Biochemist: The target is a PEP-CTERM sorting domain-containing protein from Sphingomonadaceae, and the binder is a 94-residue minibinder. The two sequences are these.
Target: MAMRMHAIALAALAGTVLTAAPAQAREVTVKVSARAMPWSPAVNRKLPFGRQDGAAPAMVFAGKLFEGVPVKFSATGTTSTAAGGERFGPAGQAGFVTDATRGNSGSWFPSYHADRAGYPAHLNQLIGAFVDADGKVVGKPFLIGARGEAVPPAGAVAITLGINDDIYADNEGEIVVTIDLPSPQVTIQ
Starting binder: NSLIIGANQEDGSLEIIVGDRKFRVPAPSEEEREKASKEFEKYKNTEEAAKALLKVMLKQFKENNVEVDEEELLNFLKLKLMQLKEQLKKLEKQ

Here is the predicted structure of the unmutated complex.
């Protein structure tokens, strides 16, 4: 049942027709599962949260392009924290503030570790972090919601994305995130 | 060329931007997943597996007349395989 390796890089590139399209802005789109943790808690033991029972984060790799220029986010879609439960957008549940609190797991929500300038934080809210080449969070995790921006700290090569929750096993739905990465070589819009 | 990769963790699909060109790597079939899983059982660690994937991907990019930064692509592959290794450890715990 378990697959050990993402076959995509091998199988898709070996036999798949690649589609080329002109870049209008450096936009990339990624799906973030309702089960996605916002960073790897195994790699980031000083940033623990909840039961750590979620899926791996969604990831946007940009390497050297992360050089101090703001990255812009927009997000759509819905998630629930229970099977068959009510769905909420990327801004999360307006009536459920998590901030620096603990959930039903007995442990903190991911928002505990986030840059608190973005509070109030909400259950279901889209959250991100910059990571280095070893998957370690650099700087502070940041709250996104439906729109946001963040400045990559030194050493960042990727963004990880997930949902602000402390127990993930029964979460359903997904968020579609579009990330606008400005090009250092482009001076005209 | 600049390299941007969006990785969808649930289905394994990728959106790759190299310079001004965009490529989509579709979600693998179950058959493709099984084949790849067997292929990568022979590697001792994440770095060896990532280097093997890099060679395959570089070949495909060359066949499409695309130059890609090898170090950047390798760093992405290491991160992605790390995620896979963590998920497999969870499954081994049952």
């Amino acid at each position: 049942m378990a697959m050990r390796m993402h076959a995509i890089a091998l199988a898709a590139l070996a036999g798949t027709v690649l589609t080329a399209a002109p870049a209008q802005a450096r936009e990339v789109t990624v799906k973030v599962s309702a089960r996605a943790m916002p960073w790897s808690p195994a790699v980031n033991r000083k940033l623990p949260f909840g039961r750590q029972d979620g899926a791996a984060p969604a990831m946007v790799f940009a390497g050297k392009l992360f050089e101090g220029v703001p990255v812009k986010f927009s997000a759509t879609g819905t998630t629930s924290t229970a099977a068959g439960g009510e769905r909420f957008g990327p801004a999360g549940q307006a009536g459920f503030v998590t901030d620096a609190t603990r959930g039903n797991s007995g442990s903190w929500f991911p928002s505990y570790h986030a840059d608190r300038a973005g509070y109030p934080a909400h259950l279901n809210q889209l959250i991100g972090a910059f990571v280095d080449a070893d998957g370690k969070v650099v700087g502070k995790p940041f709250l996104i919601g439906a729109r946001g921006e963040a400045v990559p700290p030194a050493g960042a090569v990727a963004i990880t994305l997930g949902i602000n929750d402390d127990i993930y096993a029964d979460n359903e739905g997904e968020i579609v995130v579009t990330i606008d990465l400005p090009s250092p070589q482009v001076t005209i819009q | 060329n600049s390299l941007i990769i969006g990785a969808n963790q649930e289905d394994g699909s990728l959106e790759i931007i190299v310079g001004d060109r965009k490529f989509r790597v579709p979600a693998p079939s179950e058959e493709e997943r099984e084949k790849a899983s067997k292929e990568f059982e022979k590697y001792k660690n994440t770095e060896e597996a990532a280097k093997a994937l890099l060679k395959v991907m570089l070949k495909q990019f060359k066949e499409n007349n695309v130059e890609v930064d090898e170090e950047e692509l390798l760093n992405f592959l290491k991160l992605k395989l790390m995620q896979l290794k963590e998920q497999l450890k969870k499954l081994e715990k049952q």
Where does the binder sit?

Structural biologist: In the model, it covers a largely nonpolar surface. Its first strand runs beside target strand residues Met59 and Phe61, with target Val28 and Lys31 close by. Its last helix crosses Met59, Phe61 and Ala133, then reaches the target loop around Gly54 to Pro57. Its middle section meets a greasy target helix that includes Ile8 and Leu13. Everything here is computed: a structure prediction model's score for the interface, not a laboratory assay, settles how each variant fares. The starting design is the first template.

Biochemist: Take the variant with Leu53 to Ile, Glu72 to Leu and Phe76 to Val. What do those side chains do in the template?

Structural biologist: Leu53, on the second helix, packs against target Ala9. On the last helix, Glu72 lies along target Phe61, Gly63 and Lys64 and hydrogen-bonds to the backbone of Lys64, while Phe76 covers target Met59 and Phe61. With all three mutations, predicted affinity is much lower, and the template stays. The model no longer places the binder with confidence, so there are no new contacts to read. Losing a negative charge beside target Lys64 may contribute, but the three mutations can't be separated.

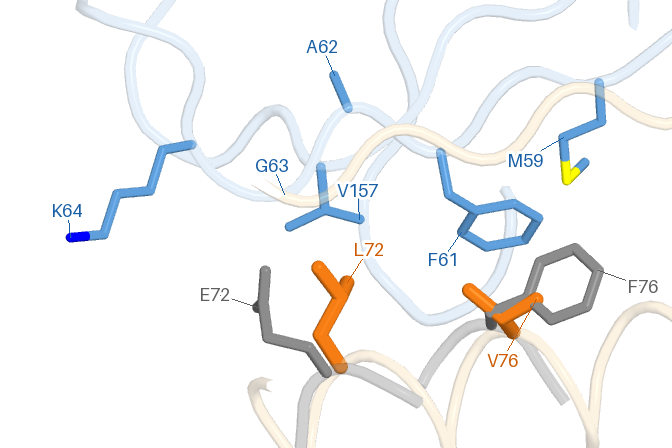
Glu72 to Leu and Phe76 to Val, with the old side chains gray, the new ones orange and target residues including Met59, Phe61 and Lys64 blue. Each close-up shows one of several predicted models, with close polar atoms joined by dashes; the text counts only contacts that most of the models share.

Biochemist: Next, Val25 to Ile, Ala27 to Leu and Gln60 to Phe. Val25 is on the third strand and touches target Ala12, Ala27 follows in a loop without steady contact, and Gln60 is on the second helix. What happens?

Structural biologist: Gln60 starts out packed on target Leu13 and hydrogen-bonded to its backbone. The triple variant has much lower predicted affinity, so it is set aside. Ile25 now reaches target Leu13, Leu27 still finds no steady partner, and Phe60 keeps the packing on Leu13 but not the hydrogen bond. Phenylalanine has no polar group to replace the lost amide, which is one possible cause among three mutations.

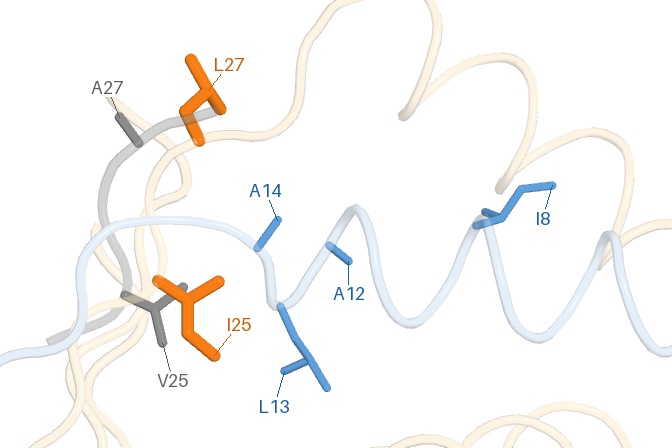
Val25 to Ile and Ala27 to Leu, drawn with target Ile8, Ala12, Leu13 and Ala14.

Biochemist: What about a single mutation, Leu88 to Phe, towards the end of the last helix?

Structural biologist: Leu88 packs on target Arg4. Swapping it leaves predicted affinity about where it was, and the template is kept. Phe88 turns to target His6 instead. One edge contact seems to stand in for another, as both side chains are large and nonpolar.

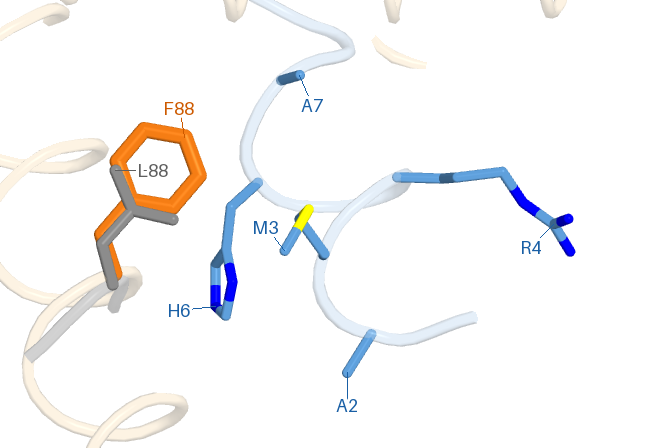
Leu88 to Phe, shown near target Arg4 and His6.

Biochemist: Leu79 to Phe, also alone, is on the same helix but nearer the middle of the interface. What does the leucine touch, and does the ring serve as well?

Structural biologist: Leu79 packs against target Met59, Phe61 and Ala133. With phenylalanine there, predicted affinity drops a long way, and the template is unchanged. The binder loses its confident placement, so no contacts can be given for Phe79. The likely reason is size: the ring is bulkier than leucine and may not fit. Since this is the only mutation, the loss belongs to it.

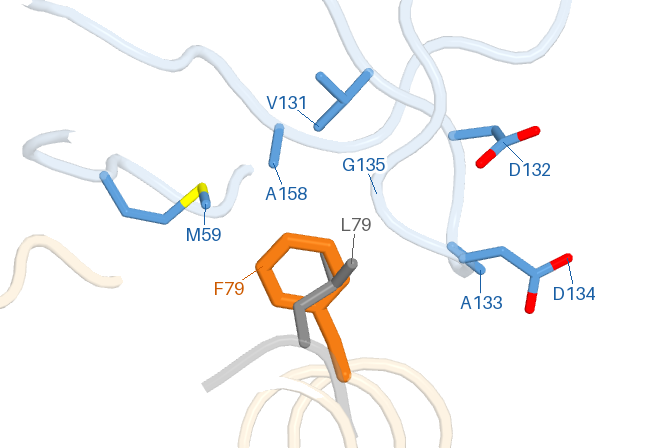
Leu79 to Phe, with target Met59, Ala133 and neighbouring residues.

Biochemist: Now the start of the chain: Ser2 to Ile, Ile5 to Gln and Gly19 to Glu, together.

Structural biologist: Ser2 packs on target Leu65. Ile5, on the first strand, pairs with target Phe61 through backbone hydrogen bonding. Gly19, in a loop, only grazes target Arg26. The combined variant is predicted to bind far more weakly, and is not carried forward. The binder shifts on the surface, Ile2 and Glu19 have no steady contact, and Gln5 keeps just a faint touch on Phe61. Neighbouring Ile4 also leaves target Arg26, Val28 and Leu181. Disturbed strand pairing is a reasonable suspect, though no one mutation can be blamed.

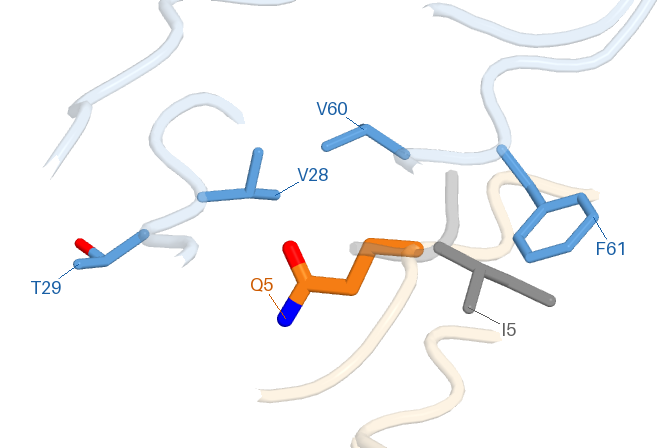
Ile5 to Gln, drawn with target Val28, Thr29, Val60 and Phe61.

Biochemist: Then Phe23 to Leu, Ala27 to Asn and Leu81 to Ile. Only Phe23, on the third strand, has a steady target contact, with Leu18. How does this variant do?

Structural biologist: Much worse by prediction, so the template stands. Leu23 has only weak touches on target Thr16 and Thr19, while Asn27 and Ile81 remain without steady contact. The pose moves as well, and Ala7 loses its backbone pairing with target Met59. Leucine is smaller than phenylalanine and lacks its ring, which may leave target Leu18 poorly covered, but the other two mutations could share the blame.

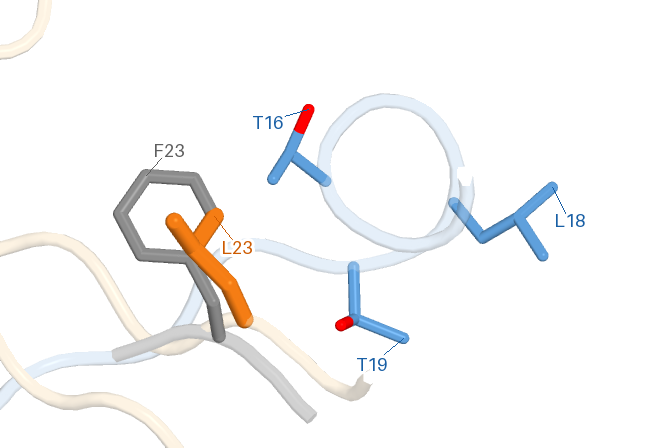
Phe23 to Leu, with target Thr16, Leu18 and Thr19.

Biochemist: Ile17 to Lys puts a charge on the second strand. What is there before, and what follows?

Structural biologist: Ile17 makes only light contact with target Glu27 and Val28. The mutation brings no real change in predicted affinity, and the template remains. Lys17 packs on target Ala25, and its side chain hydrogen-bonds to the backbone of target Gln24 and Glu27. A long polar chain near an acidic residue is plausible chemistry, and those contacts may simply offset what the isoleucine gave.

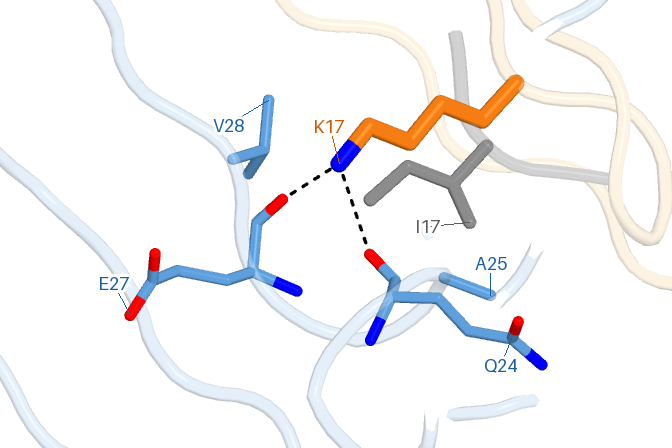
Ile17 to Lys, drawn with target Gln24, Ala25, Glu27 and Val28.

Biochemist: Consider Glu10 to Pro, Arg21 to Pro and Asn64 to Asp in one variant.

Structural biologist: Glu10, in the loop after the first strand, packs on target Ser33 and hydrogen-bonds to it. Arg21 brushes target Ala20 and Ala21, and Asn64 has no steady contact. This set sends predicted affinity sharply down, leaving the template in place. Pro10 just grazes target Lys31, Pro21 grazes Ala21, and Asp64 packs on Leu18. The whole pose shifts, and Ala7 no longer pairs with target Met59. Proline's rigid ring may be forcing the backbone, at one position or both.

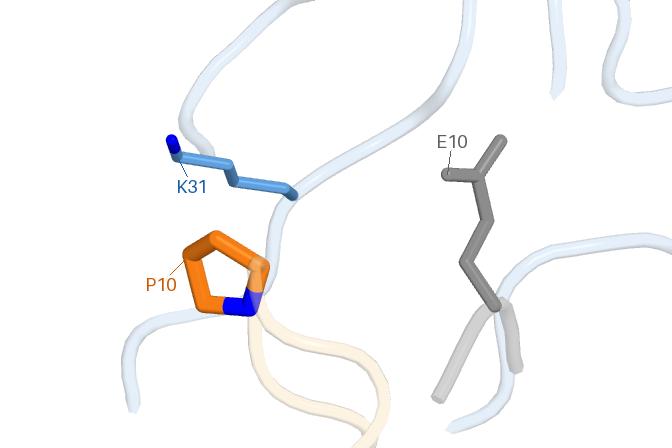
Glu10 to Pro beside target Lys31, with the old binder laid onto the new pose.

Biochemist: Three tyrosines next: Ile5 to Tyr, Gln9 to Tyr and Met57 to Tyr. Ile5 pairs with target Phe61, Gln9 packs on target Ala56 and Ala58, and Met57 packs on target Leu13. Does the added aromatic surface pay?

Structural biologist: No; predicted affinity is lower, and the template is retained. Yet the tyrosines do find partners. Tyr5 packs on target Arg26 and Leu181 and hydrogen-bonds to the backbone of Pro182. Tyr9 bonds to the backbone of Thr29, and Tyr57 to that of Leu13. The cost is a shifted pose without the strand pairing to target Phe61 and Met59. Tyrosine's bulk may be what displaces the strand, though which of the three matters is unknown.

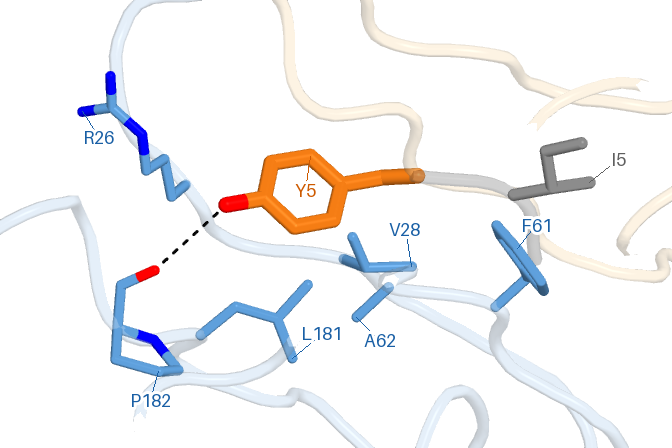
Ile5 to Tyr, shown with target Arg26, Phe61, Leu181 and Pro182.

Biochemist: Ser2 to Ala, by itself. Does the hydroxyl at target Leu65 matter?

Structural biologist: Apparently not. Predicted affinity is essentially unchanged, so the template stays. Ala2 still packs on Leu65, a nonpolar neighbour that has little use for a hydroxyl. Binder Glu10 also comes close to target Glu174, a like-charge approach that was present in the failed Ser2, Ile5 and Gly19 combination too. Here it carries no visible penalty, so it is a weak explanation for that earlier loss.

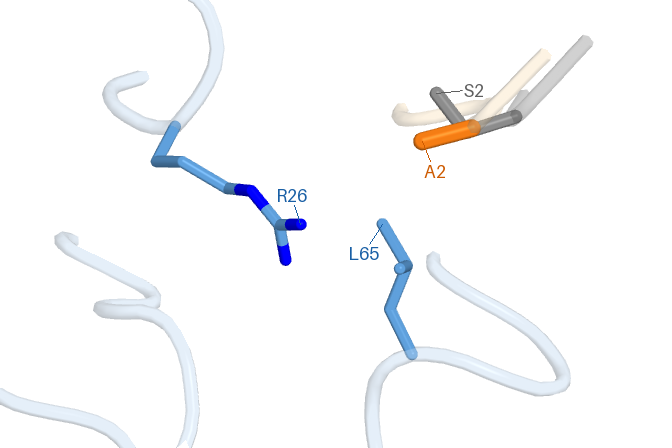
Ser2 to Ala, with target Arg26 and Leu65.

Biochemist: Ser37 to Tyr, Gln87 to Ile and Leu88 to Trp: what does this group replace, and where does it lead?

Structural biologist: Ser37, on the first helix, lightly touches target Met3 and Met5. Gln87 packs on target Ala56, and Leu88 on Arg4. The variant is predicted to bind about as well as the template, which is kept. None of the three new side chains holds a steady target contact, and Leu79 loses its packing on Phe61. The contacts don't explain why so little changes; perhaps these edge positions contribute little.

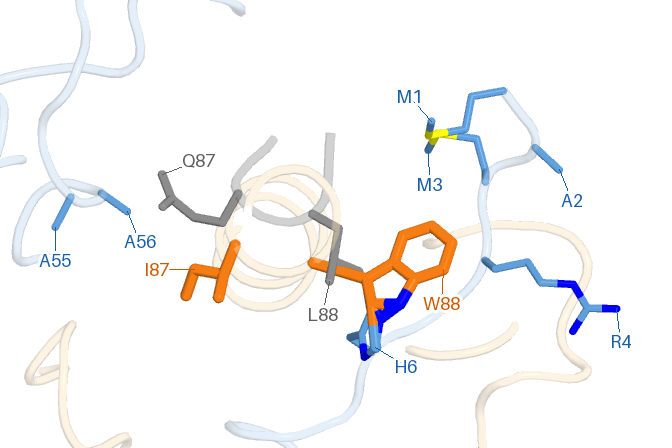
Gln87 to Ile and Leu88 to Trp, drawn with target residues including Arg4, His6 and Ala56.

Biochemist: Now three leucines: Glu15 to Leu, Phe23 to Leu and Glu32 to Leu.

Structural biologist: Glu15, on the second strand, packs on target Val28 and hydrogen-bonds to the backbone of Thr29. Phe23 covers target Leu18, and Glu32 barely reaches Ala7. Predicted affinity falls heavily, and the template is untouched. With no confident placement, the new contacts can't be described. Leucine can't replace Glu15's hydrogen bond, and it is smaller than Phe23. Either could hurt, and this is the second poor combination to include Phe23 to Leu.

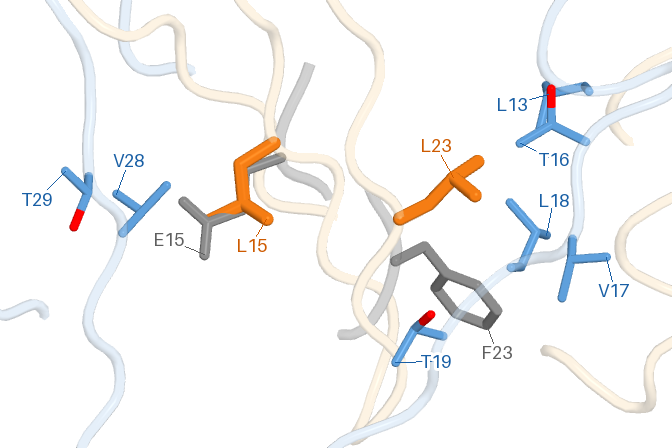
Glu15 to Leu and Phe23 to Leu, with the variant laid onto the earlier pose near target Leu18, Val28 and Thr29.

Biochemist: Back to position 88, where leucine touches target Arg4. What does Leu88 to Tyr do alone?

Structural biologist: Predicted affinity barely moves, and the template carries on. Tyr88 packs on target Arg4 and His6. As with phenylalanine, the aromatic ring is accepted but brings no gain, which suits a position at the rim.

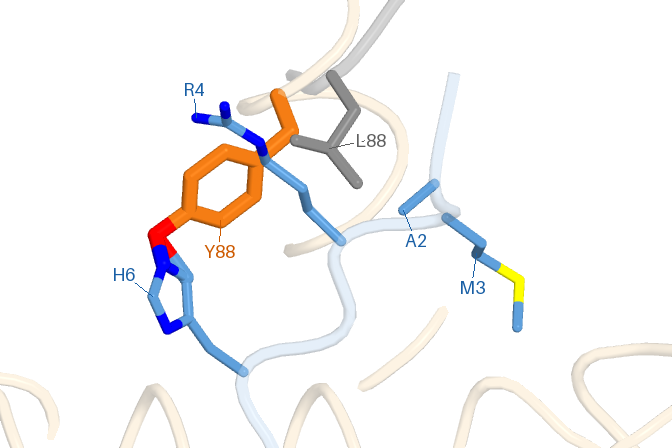
Leu88 to Tyr, with target Ala2, Met3, Arg4 and His6.

Biochemist: And Glu10 to Ala, which removes the side chain bonded to target Ser33?

Structural biologist: Another near-tie in predicted affinity, with the template kept. Ala10 has no steady target contact, being too short and nonpolar to replace the glutamate's hydrogen bond. So that bond seems to be worth little by itself, and its loss alone is unlikely to account for the poor proline combination.

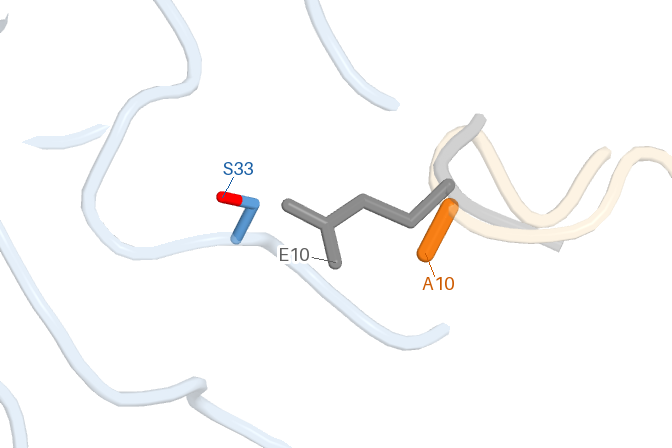
Glu10 to Ala, beside target Ser33.

Biochemist: Next, Arg21 to Lys, Lys35 to Ala and Asn75 to Val. Arg21 grazes target Ala20 and Ala21, Lys35 has no steady contact, and Asn75, on the last helix, packs on target Phe61. Where does this one land?

Structural biologist: Its predicted affinity is higher, so it becomes the new template. Val75 packs on target Phe61 and also on Ala133. Lys21 still grazes Ala20, and Ala35 touches nothing steadily. A nonpolar side chain suits the greasy surface at 75, which makes that mutation a plausible contributor, but the gain belongs to the set. It comes even though Leu79 loses contact with Phe61 and Met82 with Asp134.

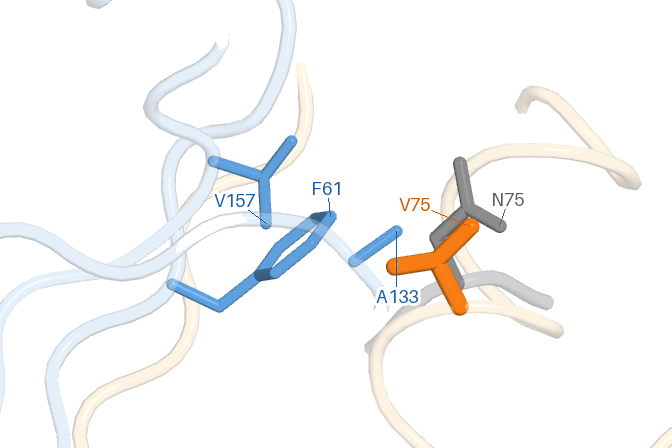
Asn75 to Val, shown with target Phe61, Ala133 and Val157.

Biochemist: On that new template, Gln9 to Ser. The glutamine sits in the loop after the first strand and packs on target Ala56. What does a shorter side chain do?

Structural biologist: Predicted affinity is higher again, and this variant replaces the template. Ser9 pairs with target Lys31 through backbone hydrogen bonding, its side chain hydrogen-bonds to the backbone of Lys31 and Ser33, and it packs on Ala58. A small polar residue probably lets the loop sit close to the target strand. As a single mutation, it can take the credit.

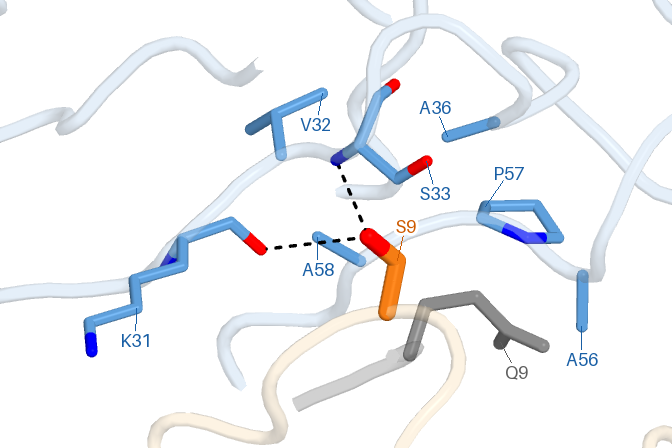
Gln9 to Ser, drawn with target Lys31, Ser33, Ala56 and Ala58.

Biochemist: So which design ends up as the overall best?

Structural biologist: That last one. It carries Gln9 to Ser, Arg21 to Lys, Lys35 to Ala and Asn75 to Val, and is predicted to bind better than the starting design.
Final binder: NSLIIGANSEDGSLEIIVGDKKFRVPAPSEEEREAASKEFEKYKNTEEAAKALLKVMLKQFKENNVEVDEEELLVFLKLKLMQLKEQLKKLEKQ

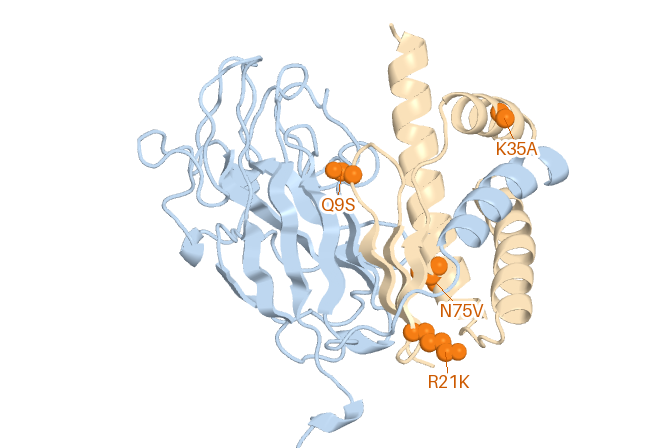
The whole final complex, with the target pale blue, the binder pale orange and the side chains that differ from the start as orange spheres.

Biochemist: What, then, does this target want from a binder?

Structural biologist: The predictions favor a first strand that stays paired with target Phe61 and Met59 through Ile5 and Ala7. Both combinations that replace Ile5 lose the Phe61 pairing and do worse, though neither isolates it. Just after the strand, position 9 favors a small polar residue, and serine is the clearest single gain.

On the last helix, the face over target Met59, Phe61 and Ala133 calls for nonpolar side chains of the right size. Leucine at 79 is strongly preferred to phenylalanine, the clearest single loss. Valine at 75 looks helpful, and Phe76 is best kept, but both rest on combined mutations. Glu72, beside target Lys64, and Glu15, at the backbone of target Thr29, look worth keeping as polar partners, with the same caution. So does Phe23 over target Leu18.

Biochemist: And where is there freedom, and what should be avoided?

Structural biologist: Position 88 accepts phenylalanine or tyrosine, position 2 accepts alanine, 17 accepts lysine and 10 accepts alanine, all with little predicted effect. Such places are better used for other needs, such as solubility, than for chasing affinity. The predictions advise against extra bulk at 79 and, less certainly, against prolines at 10 and 21 or large residues in the first strand. New contacts alone are a poor guide: the tyrosine variant gains several and still loses ground when the strand pairing goes.